Notebook on a nanobody against a molluscan UspA domain-containing protein

The binder covers a patch of the target made of three neighbouring parts: a loop from Pro44 to Ser53, a helix running from Pro54 to Glu72, and a strand edge around Arg89 to Cys92. The loop and strand edge offer greasy and polar contacts, while the helix mixes greasy residues (Val57, Leu61, Leu64) with acidic ones (Glu58, Glu65, Asp69, Glu72). The target is a UspA domain-containing protein from Mollusca, and the sequence may be one domain of it. All structures and binding outcomes here were computed, not measured, so each effect is a prediction.

Target sequence: MARADASRVVALAIDESEHSDNAFHWYCDHIHKHGDYLLLIHIPESYDFTMASPAVVEQLLKELEERVDNLEKKYRDRLLNKRISGKFRTACGKPGEKIVSIAREEGATLIITGTRGLGKFRRTIMGSVSDYIVHHASVPVLVCRWKQKDDTKS

Starting nanobody: EVQLLESGGGLVQPGGSLRLSCAASGRTDTIILMAWFRQAPGKERELVSEIMFLGSTNYADSVKGRFTISRDNSKNTLYLQMNSLKPEDTAVYYCNAASLGGTFRGRYWGQGTLVTVSS

Modelled complex:
């Protein structure tokens, strides 16, 4: 189904974390309606290329490209397996600002986000991103908590 | 995808100045790095300068102190201010962008603009 034919466009903020996995499955199990179009938005963390030589810059760009490619493939496969129409969007910038602006641009009527990034390499607090989205979005925002009994667990 | 269009090339005397522009269009919000490359006749294309999304820059040693790269995000335009030009700077200058996302990610190139530094 093309986006123009969708009854509702839902934006879902994603990254490589388990919070995003939880938010996606929660959407599928509890929020999803027939005719939804799922807009998957990923804003990669910015690398600081300060003092990096051109060769190092090239390597970091390749690593970032691979991460984004892998995430897109993962969620494209998930959409196919769940028979959900949708697409993947990425941009460079501040995550909260870009998620809100892309959701508005694409006509989303609901934004879904997780609370925090998780894993052994996670240092990002999704709380600041979700706080921005809640304060600046012009549509309903759903904040999915991970492990509903203990939201401080990484 | 991204389209790039260079302008501002021309003929200039040694010691002169010239400002190149590169207008980006399309999915410009996926651009993480923009750069200027140049190719002189009979030589390989070489990096002149690059600017990363957060503003840090690199310059080839041969242009340090003479060239300044900058970007106007509101106009999606990359600039190269070239001062104290030398005959060795004569080349076709190419705009380049590194882009993320989707099946069209990769490196995008403009068509080039000729800079000639000659008496």
């Amino acid at each position: 189904m093309a986006r123009a034919d969708a009854s509702r466009v839902v934006a879902l903020a994603i990254d490589e974390s388990e919070h995003s996995d939880n938010a996606f499955h929660w959407y599928c199990d509890h929020i999803h309606k027939h005719g939804d179009y799922l807009l998957l938005i990923h804003i990669p963390e910015s690398y600081d290329f300060t003092m990096a030589s051109p060769a190092v810059v090239e390597q970091l760009l390749k690593e970032l490209e691979e991460r984004v490619d892998n995430l897109e493939k993962k969620y494209r496969d998930r959409l196919l397996n769940k028979r959900i129409s949708g697409k993947f969007r990425t941009a460079c910038g501040k995550p909260g600002e870009k998620i809100v602006s892309i959701a508005r641009e694409e006509g989303a009527t609901l934004i879904i986000t997780g609370t925090r990034g998780l894993g052994k390499f996670r240092r990002t607090i999704m709380g600041s991103v979700s706080d921005y989205i809640v304060h600046h979005a012009s549509v309903p925002v759903l904040v999915c908590r991970w492990k509903q009994k203990d939201d401080t667990k990484s | 995808e991204v389209q790039l269009l260079e302008s501002g090339g021309g003929l200039v005397q040694p010691g002169g100045s010239l400002r190149l522009s590169c207008a980006a269009s399309g999915r410009t919000d996926t651009i993480i790095l923009m750069a200027w490359f140049r190719q002189a006749p009979g030589k390989e294309r070489e990096l002149v300068s690059e600017i990363m999304f957060l503003g840090s820059t690199n310059y080839a040693d041969s242009v340090k102190g003479r060239f300044t790269i900058s970007r106007d995000n509101s106009k999606n335009t990359l600039y190269l201010q070239m001062n104290s030009l030398k005959p060795e700077d004569t080349a076709v200058y190419y705009c380049n962008a590194a882009s993320l996302g989707g099946t069209f990610r990769g490196r995008y190139w403009g068509q080039g603009t000729l800079v000639t530094v000659s008496s």

Numbering is sequential along each chain. In the starting model, CDR1 lay near the strand edge and helix, CDR2 near the loop, and CDR3 along the helix. Each step altered the parent sequence, meaning the best design so far.

Step 1 combined Leu33Arg in CDR1 with Met52Ile and Phe53Trp in CDR2. Leu33 had touched the target's Leu61, Met52 its Phe49 and Val57, and Phe53 its Cys92 and Gly93. The modelled interface improved, and the triple variant became the parent sequence. Arg33 kept Leu61 and added a salt bridge to the target's Glu58; Ile52 and Trp53 kept their predecessors' contacts. The new charge pair probably helped, though the three substitutions were not separated.

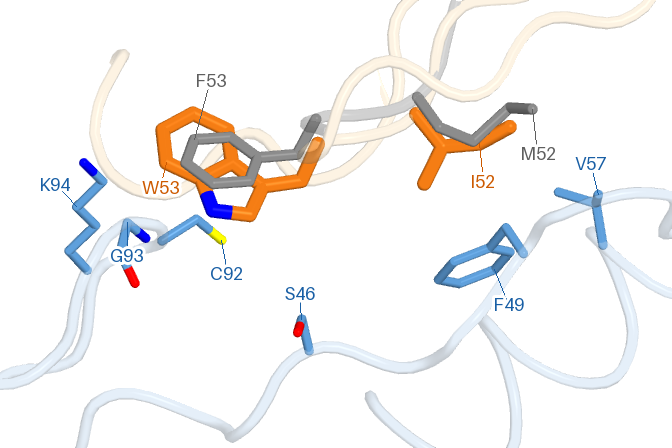
Close-up of Phe53Trp and Met52Ile with target residues Ser46, Phe49, Val57, Cys92, Gly93 and Lys94; old side chains are gray, new ones orange and the target blue. These views use one predicted model apiece and draw its polar contacts as dashes; the text follows the consensus of the predictions, so the two can differ.

Step 2 changed three CDR1 residues: Asp29Phe, Ile32Leu and Arg33Met. Asp29 had paired with the target's Arg89, Ile32 had sat against Leu61, Leu64 and Cys92, and Arg33 had bridged to Glu58. The modelled interface deteriorated badly, so the parent sequence stayed. The binder's placement was too uncertain to read new contacts. Phe and Met cannot replace the lost charges, which may be part of the reason.

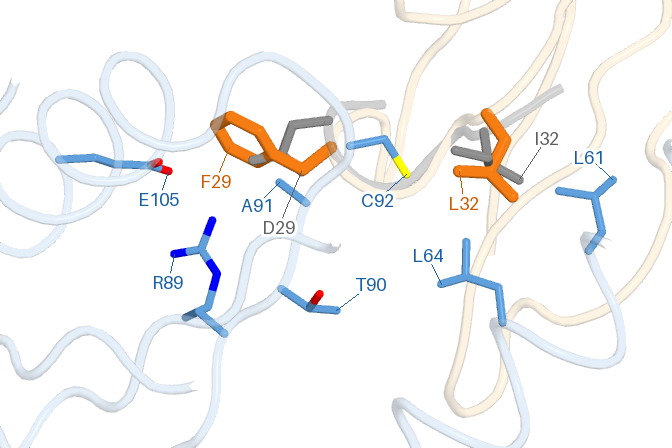
Close-up of Ile32Leu and Asp29Phe with target residues Leu61, Leu64, Arg89, Thr90, Ala91, Cys92 and Glu105.

Step 3 paired Arg33Ile with Leu54His in CDR2. Arg33 still held the target's Glu58 and Leu61; Leu54 rested on Ser46. Again the modelled interface deteriorated badly, and the parent was kept. Ile33 touched only Leu61, while His54 reached both Ser46 and Phe49. Loss of the charge pair with Glu58 is a plausible cause, but His54 cannot be cleared.

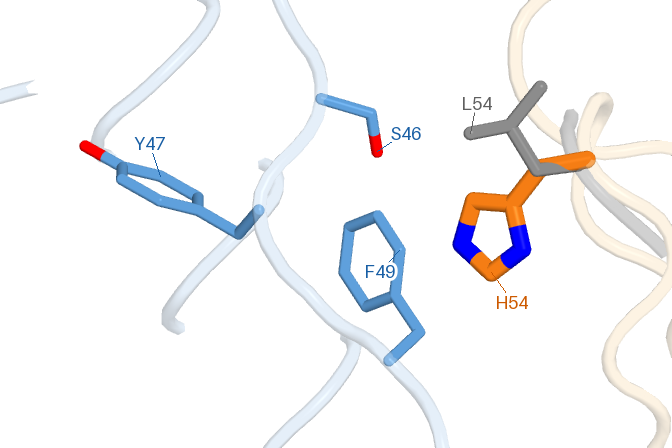
Close-up of Leu54His with target residues Ser46, Tyr47 and Phe49.

Step 4 moved to CDR3 with Ser99Asp and Gly101Arg. Both old residues made only slight contacts, Ser99 with the target's Glu65 and Gly101 with Val68 and Thr90. The modelled interface deteriorated badly; neither substitution was carried forward. Asp99 stayed near Glu65 and Arg101 lightly met Asp69, while Arg107 lost its salt bridge to Glu65. An acidic side chain beside Glu65 would be expected to be unfavourable.

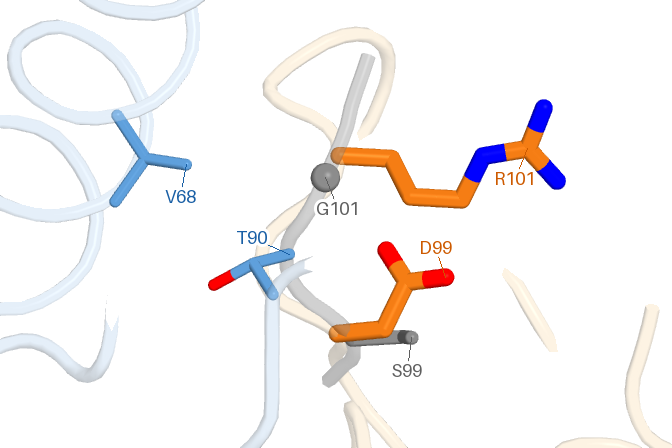
Close-up of Gly101Arg and Ser99Asp with target residues Val68 and Thr90.

Step 5 joined Asn58Lys, at the end of CDR2, to Gly102Ile and Arg107Lys in CDR3. The side chain of Asn58 had hydrogen-bonded to the target's Ala52 backbone and touched Pro54, Gly102 had lightly met Asp69, and Arg107 had bridged to Glu58 and Glu65. The outcome was a large deterioration, leaving the parent unchanged. Ile102 gained contacts with Asp69, Glu72 and Lys73, but Lys58 and Lys107 had no lasting contact with the target. The lost salt bridges of Arg107 may have outweighed the gain.

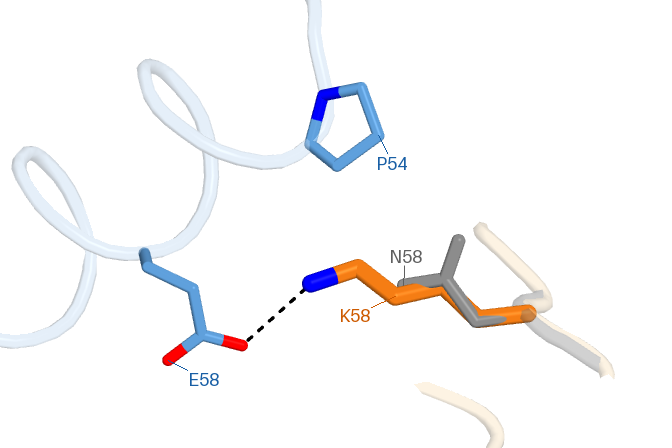
Close-up of Asn58Lys, with the old binder laid onto the new pose and target residues Pro54 and Glu58 drawn.

Step 6 tested Ile52Thr, Leu54Asp and Ser99Ala. Ile52 had touched the target's Phe49 and Val57, Leu54 its Ser46, and Ser99 lightly its Glu65. The modelled interface improved, and all three substitutions entered the parent sequence. Thr52 kept only Phe49, and Ala99 changed little. Asp54 touched Phe49 and its side chain hydrogen-bonded to that residue's backbone, despite the nearby like charge of Asp48. That polar contact, which Leu could not make, is one likely contributor.

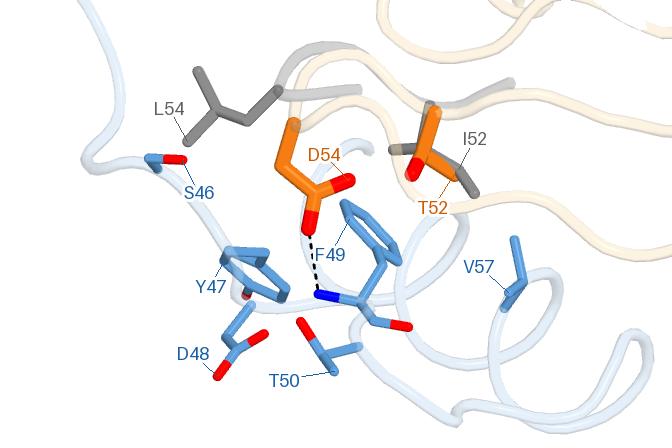
Close-up of Leu54Asp and Ile52Thr with target residues Ser46, Tyr47, Asp48, Phe49, Thr50 and Val57.

Step 7 brought Arg27Ser and Ile32Leu in CDR1 together with Ala99Pro in CDR3. Arg27 had bridged to the target's Glu105 and lain against Arg89, Ile32 had met Leu61, Leu64 and Cys92, and Ala99 had lightly met Glu65. The modelled interface deteriorated, and the parent remained. Ser27 lost its hold, Leu32 added Phe49, and Pro99 kept the same slight contact. With losses and gains mixed, the contacts do not settle the cause.

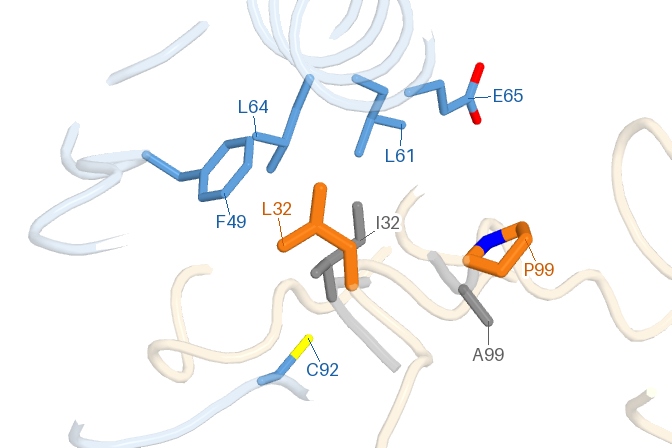
Close-up of Ile32Leu and Ala99Pro with target residues Phe49, Leu61, Leu64, Glu65 and Cys92.

Step 8 consisted of Trp53Tyr and Leu100Val. Trp53 had touched the target's Glu45, Ser46 and Cys92; Leu100, in CDR3, had covered Pro44, Leu64, Glu65, Val68 and Cys92. The modelled interface showed no clear change, so the parent was retained. Tyr53 met Ser46, Phe49, Leu64 and Cys92, and its side chain hydrogen-bonded to the Glu45 backbone. The smaller Val100 kept only Glu65 and Val68. Gains by Tyr may have offset losses by Val.

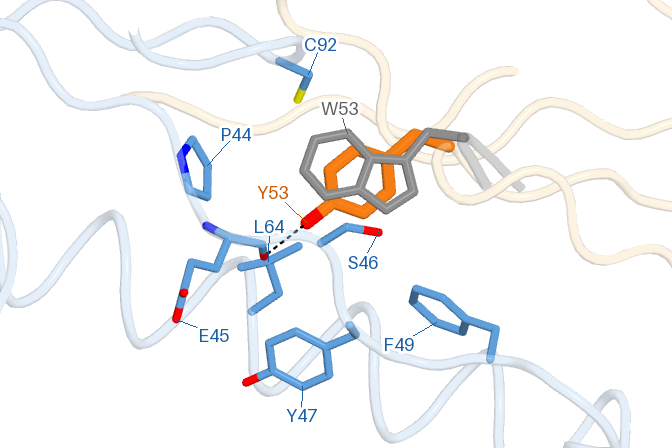
Close-up of Trp53Tyr with target residues Pro44, Glu45, Ser46, Tyr47, Phe49, Leu64 and Cys92.

Step 9 tried Arg27Lys and Arg105Phe. Arg27 held the target's Glu105, whereas Arg105, in CDR3, only lightly met Glu65. The modelled interface stayed about level, and the parent did not change. Lys27 made no lasting contact and Phe105 was as marginal as Arg105. The contacts lost by Arg27 may therefore have mattered little.

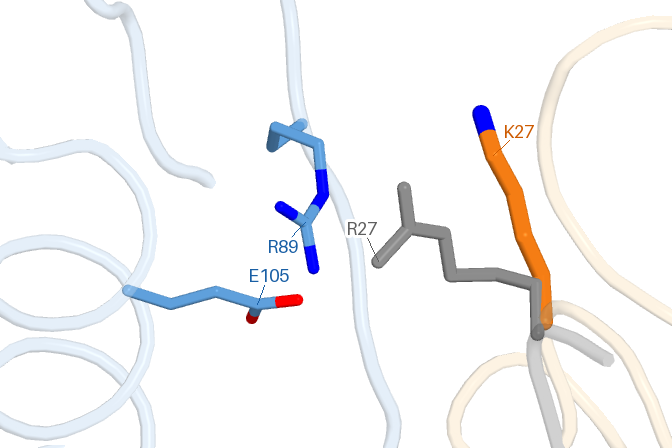
Close-up of Arg27Lys with target residues Arg89 and Glu105.

Step 10 set Glu50Leu in CDR2 beside Arg107Met. Glu50 had touched the target's Val57, and Arg107 had bridged to Glu58 and Glu65. The modelled interface deteriorated badly; the parent was kept. Leu50 gained Pro54 while holding Val57, but Met107 only grazed Glu58. Met is uncharged and cannot form the salt bridges, a probable reason for the decline.

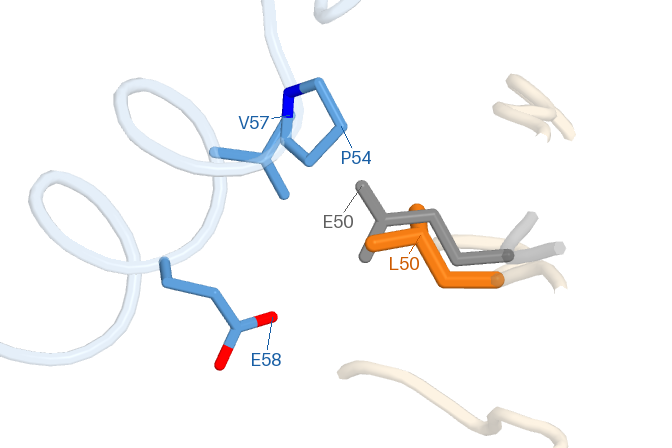
Close-up of Glu50Leu with target residues Pro54, Val57 and Glu58.

Step 11 made Ile32Val, Trp53Tyr and Asn58Tyr together. Ile32 had sat on the target's Leu61, Leu64 and Cys92, Trp53 on Glu45, Ser46 and Cys92, and Asn58 on Pro54, with a hydrogen bond to the Ala52 backbone. No clear change followed, and the parent stood. Val32 lost Leu64, Tyr53 swapped Glu45 for Phe49, and Tyr58 kept Pro54 without the hydrogen bond. The replacements probably preserved enough greasy contact.

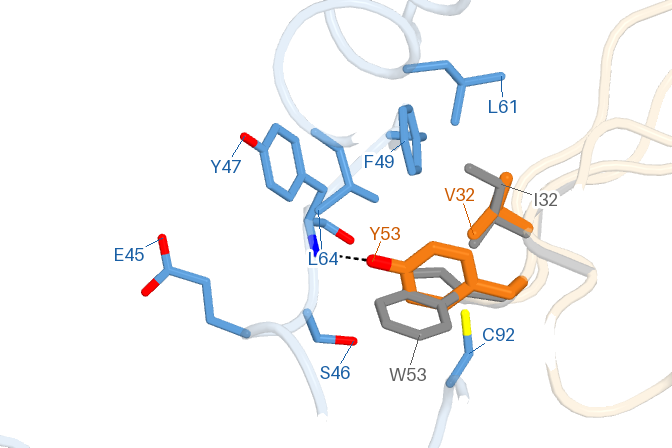
Close-up of Trp53Tyr and Ile32Val with target residues Glu45, Ser46, Tyr47, Phe49, Leu61, Leu64 and Cys92.

Step 12 added positive charge to CDR3 through Ala98Lys and swapped one basic residue for another in Arg105Lys. Ala98 had lightly met the target's Leu61 and Glu65, and Arg105 its Glu65. The modelled interface was about as good as before, so the parent stayed. The binder's Lys98 bridged to Glu65 and Lys105 to Asp69, but Arg107 lost its own bridge to Glu65. That exchange of charge pairs may explain the lack of net gain.

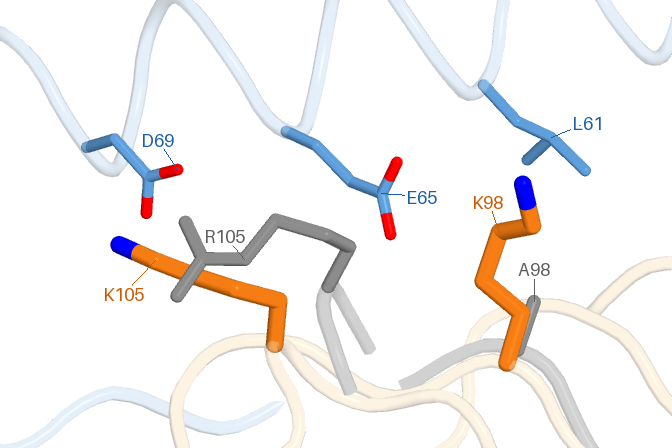
Close-up of Ala98Lys and Arg105Lys with target residues Leu61, Glu65 and Asp69.

Step 13 put Asp29Glu in CDR1 with Gly106His in CDR3. Asp29 had touched the target's Ala91 and shared a backbone-to-backbone hydrogen bond with Cys92; Gly106 had lightly met Glu65. The modelled interface improved, and both substitutions joined the parent sequence. Glu29 kept those contacts and bridged to Arg89, while His106 touched Glu65 and hydrogen-bonded to Asp69. The longer acidic side chain and the new polar one may both have helped; their shares are unknown.

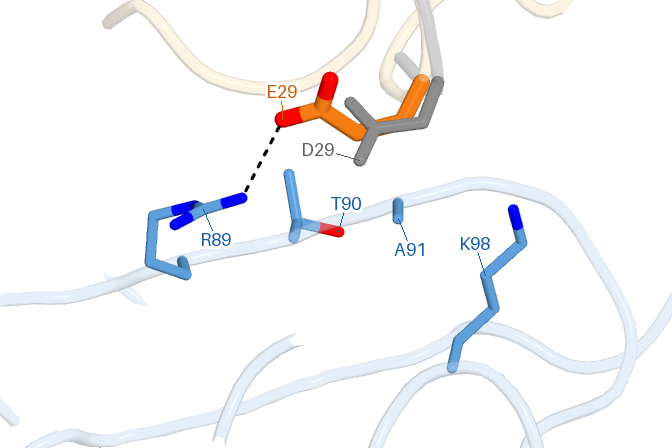
Close-up of Asp29Glu with target residues Arg89, Thr90, Ala91 and Lys98.

Step 14 comprised Glu50Leu, Trp53Gln and Thr103Ser. Glu50 had met the target's Val57, Trp53 had spread over Pro44, Glu45, Ser46 and Cys92, and Thr103, in CDR3, had lightly met Asp69 and Glu72. The modelled interface held level, and the parent was retained. Leu50 met Pro54, Gln53 kept only Cys92, and the backbone of Ser103 hydrogen-bonded to Asp69. The contacts do not fully explain why losing so much of Trp53's coverage cost so little.

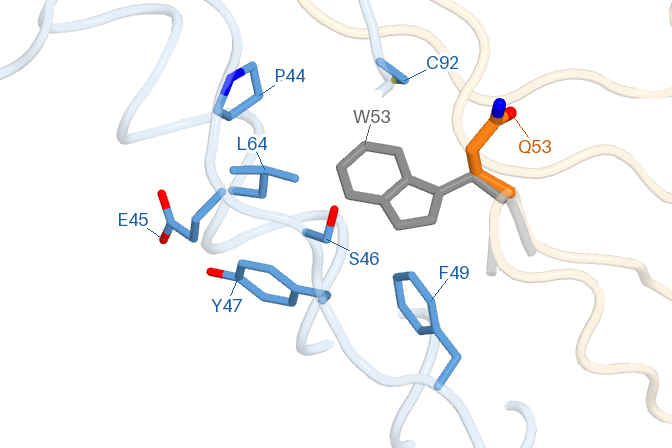
Close-up of Trp53Gln with target residues Pro44, Glu45, Ser46, Tyr47, Phe49, Leu64 and Cys92.

Step 15 coupled Arg33Thr with Thr103Ser and Arg107Asn. Arg33 now touched only the target's Leu61, Thr103 lightly met Asp69 and Glu72, and Arg107 bridged to Glu58 and Glu65. The modelled interface deteriorated badly, and the parent was kept. No dependable placement emerged, so new contacts cannot be described. Removing two positive charges from a binder facing an acidic helix is a likely factor.

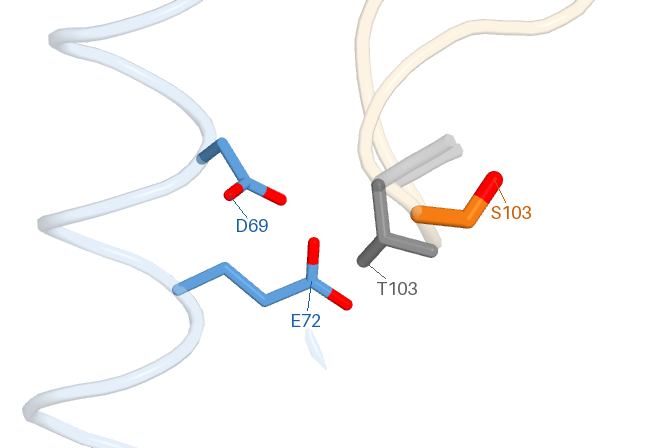
Close-up of Thr103Ser with target residues Asp69 and Glu72.

Step 16 introduced Leu100Phe and Arg107Glu. Leu100 had covered the target's Pro44, Leu64, Glu65, Val68 and Cys92, and Arg107 had bridged to Glu58 and Glu65. A large deterioration followed, and the parent remained. Phe100 gained Thr90 and Ala91 but lost Glu65, while Glu107 found no stable contact. Reversing the charge near two acidic residues probably caused repulsion.

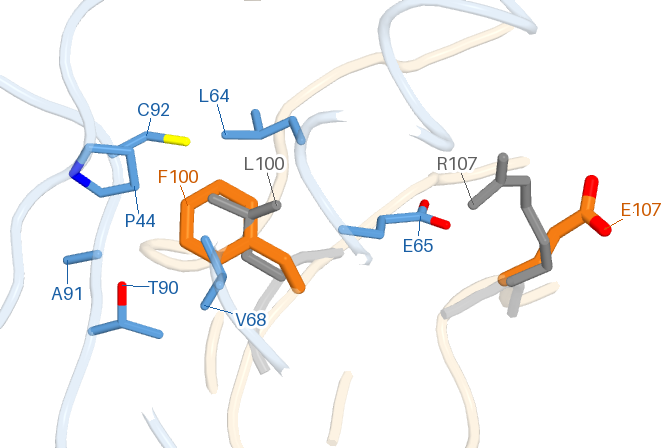
Close-up of Leu100Phe and Arg107Glu with target residues Pro44, Leu64, Glu65, Val68, Thr90, Ala91 and Cys92.

Step 17 grouped Arg33Ala, Asn58Lys and Arg107Ala. Arg33 had touched the target's Leu61, Asn58 had held Pro54 and the Ala52 backbone, and Arg107 had bridged to Glu58 and Glu65. The modelled interface deteriorated badly, so the parent sequence stood. The placement was again unreliable. Loss of the salt bridges at Arg107 is a reasonable suspect, but the three effects cannot be separated.

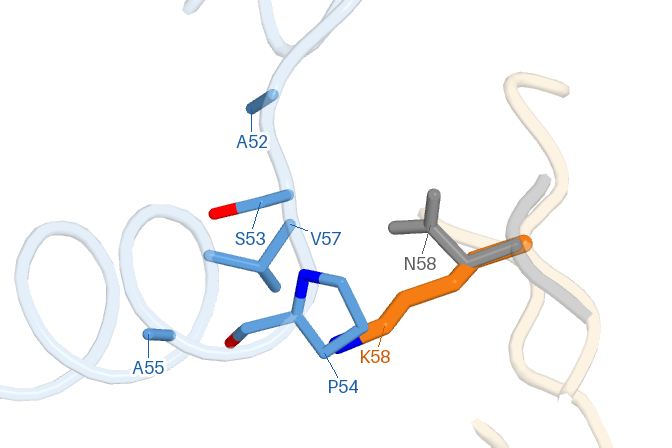
Close-up of Asn58Lys, with the variant laid onto the earlier design's pose and target residues Ala52, Ser53, Pro54, Ala55 and Val57 drawn.

The best design overall was the one from step 13, whose modelled interface was far better than that of the starting nanobody. It differs by Asp29Glu, Leu33Arg, Met52Thr, Phe53Trp, Leu54Asp, Ser99Ala and Gly106His.

Final nanobody: EVQLLESGGGLVQPGGSLRLSCAASGRTETIIRMAWFRQAPGKERELVSEITWDGSTNYADSVKGRFTISRDNSKNTLYLQMNSLKPEDTAVYYCNAAALGGTFRHRYWGQGTLVTVSS

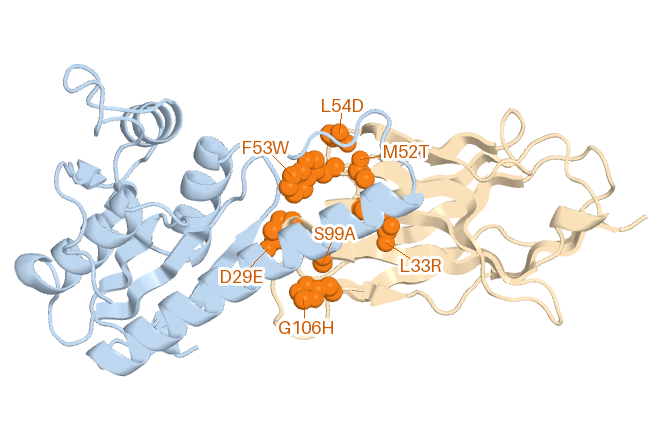
The whole final complex, with the target in pale blue, the binder in pale orange and the side chains that differ from the start as orange spheres.

Taken together, the predictions favor a binder that sets positive charge against the target's acidic helix. Arg107 has the strongest case: Lys, Met, Asn, Glu and Ala all came with large deteriorations, though always beside other substitutions. Glu50Leu, one of those partners, was tolerated in another combination, which adds to the suspicion about Met107. Arg33 is also favored, with the same caution, since every replacement arrived in a group that fared badly. At position 29, facing Arg89, an acidic side chain is favored, and Glu looks better than Asp.

Near the target's 44–53 loop, Asp54 is favored for its polar contact with Phe49. Position 53 was more forgiving: Trp was kept, but Tyr and Gln gave no clear change in their combinations. Position 32 suits a medium-sized greasy residue; Val was tolerated, whereas both groups containing Leu did worse. Leu100 offers broad greasy contact, and Val there was tolerated. His106 is promising but was never tested apart from Glu29. Arg27 and Arg105 seem open to change, since Lys27 and Phe105 together cost nothing clear.

The predictions advise against removing or reversing the charge at Arg107, and against an acidic residue at position 99 near Glu65. They also give reason for caution with Lys at position 58, which appeared only in groups that declined badly, whereas Tyr there was tolerated.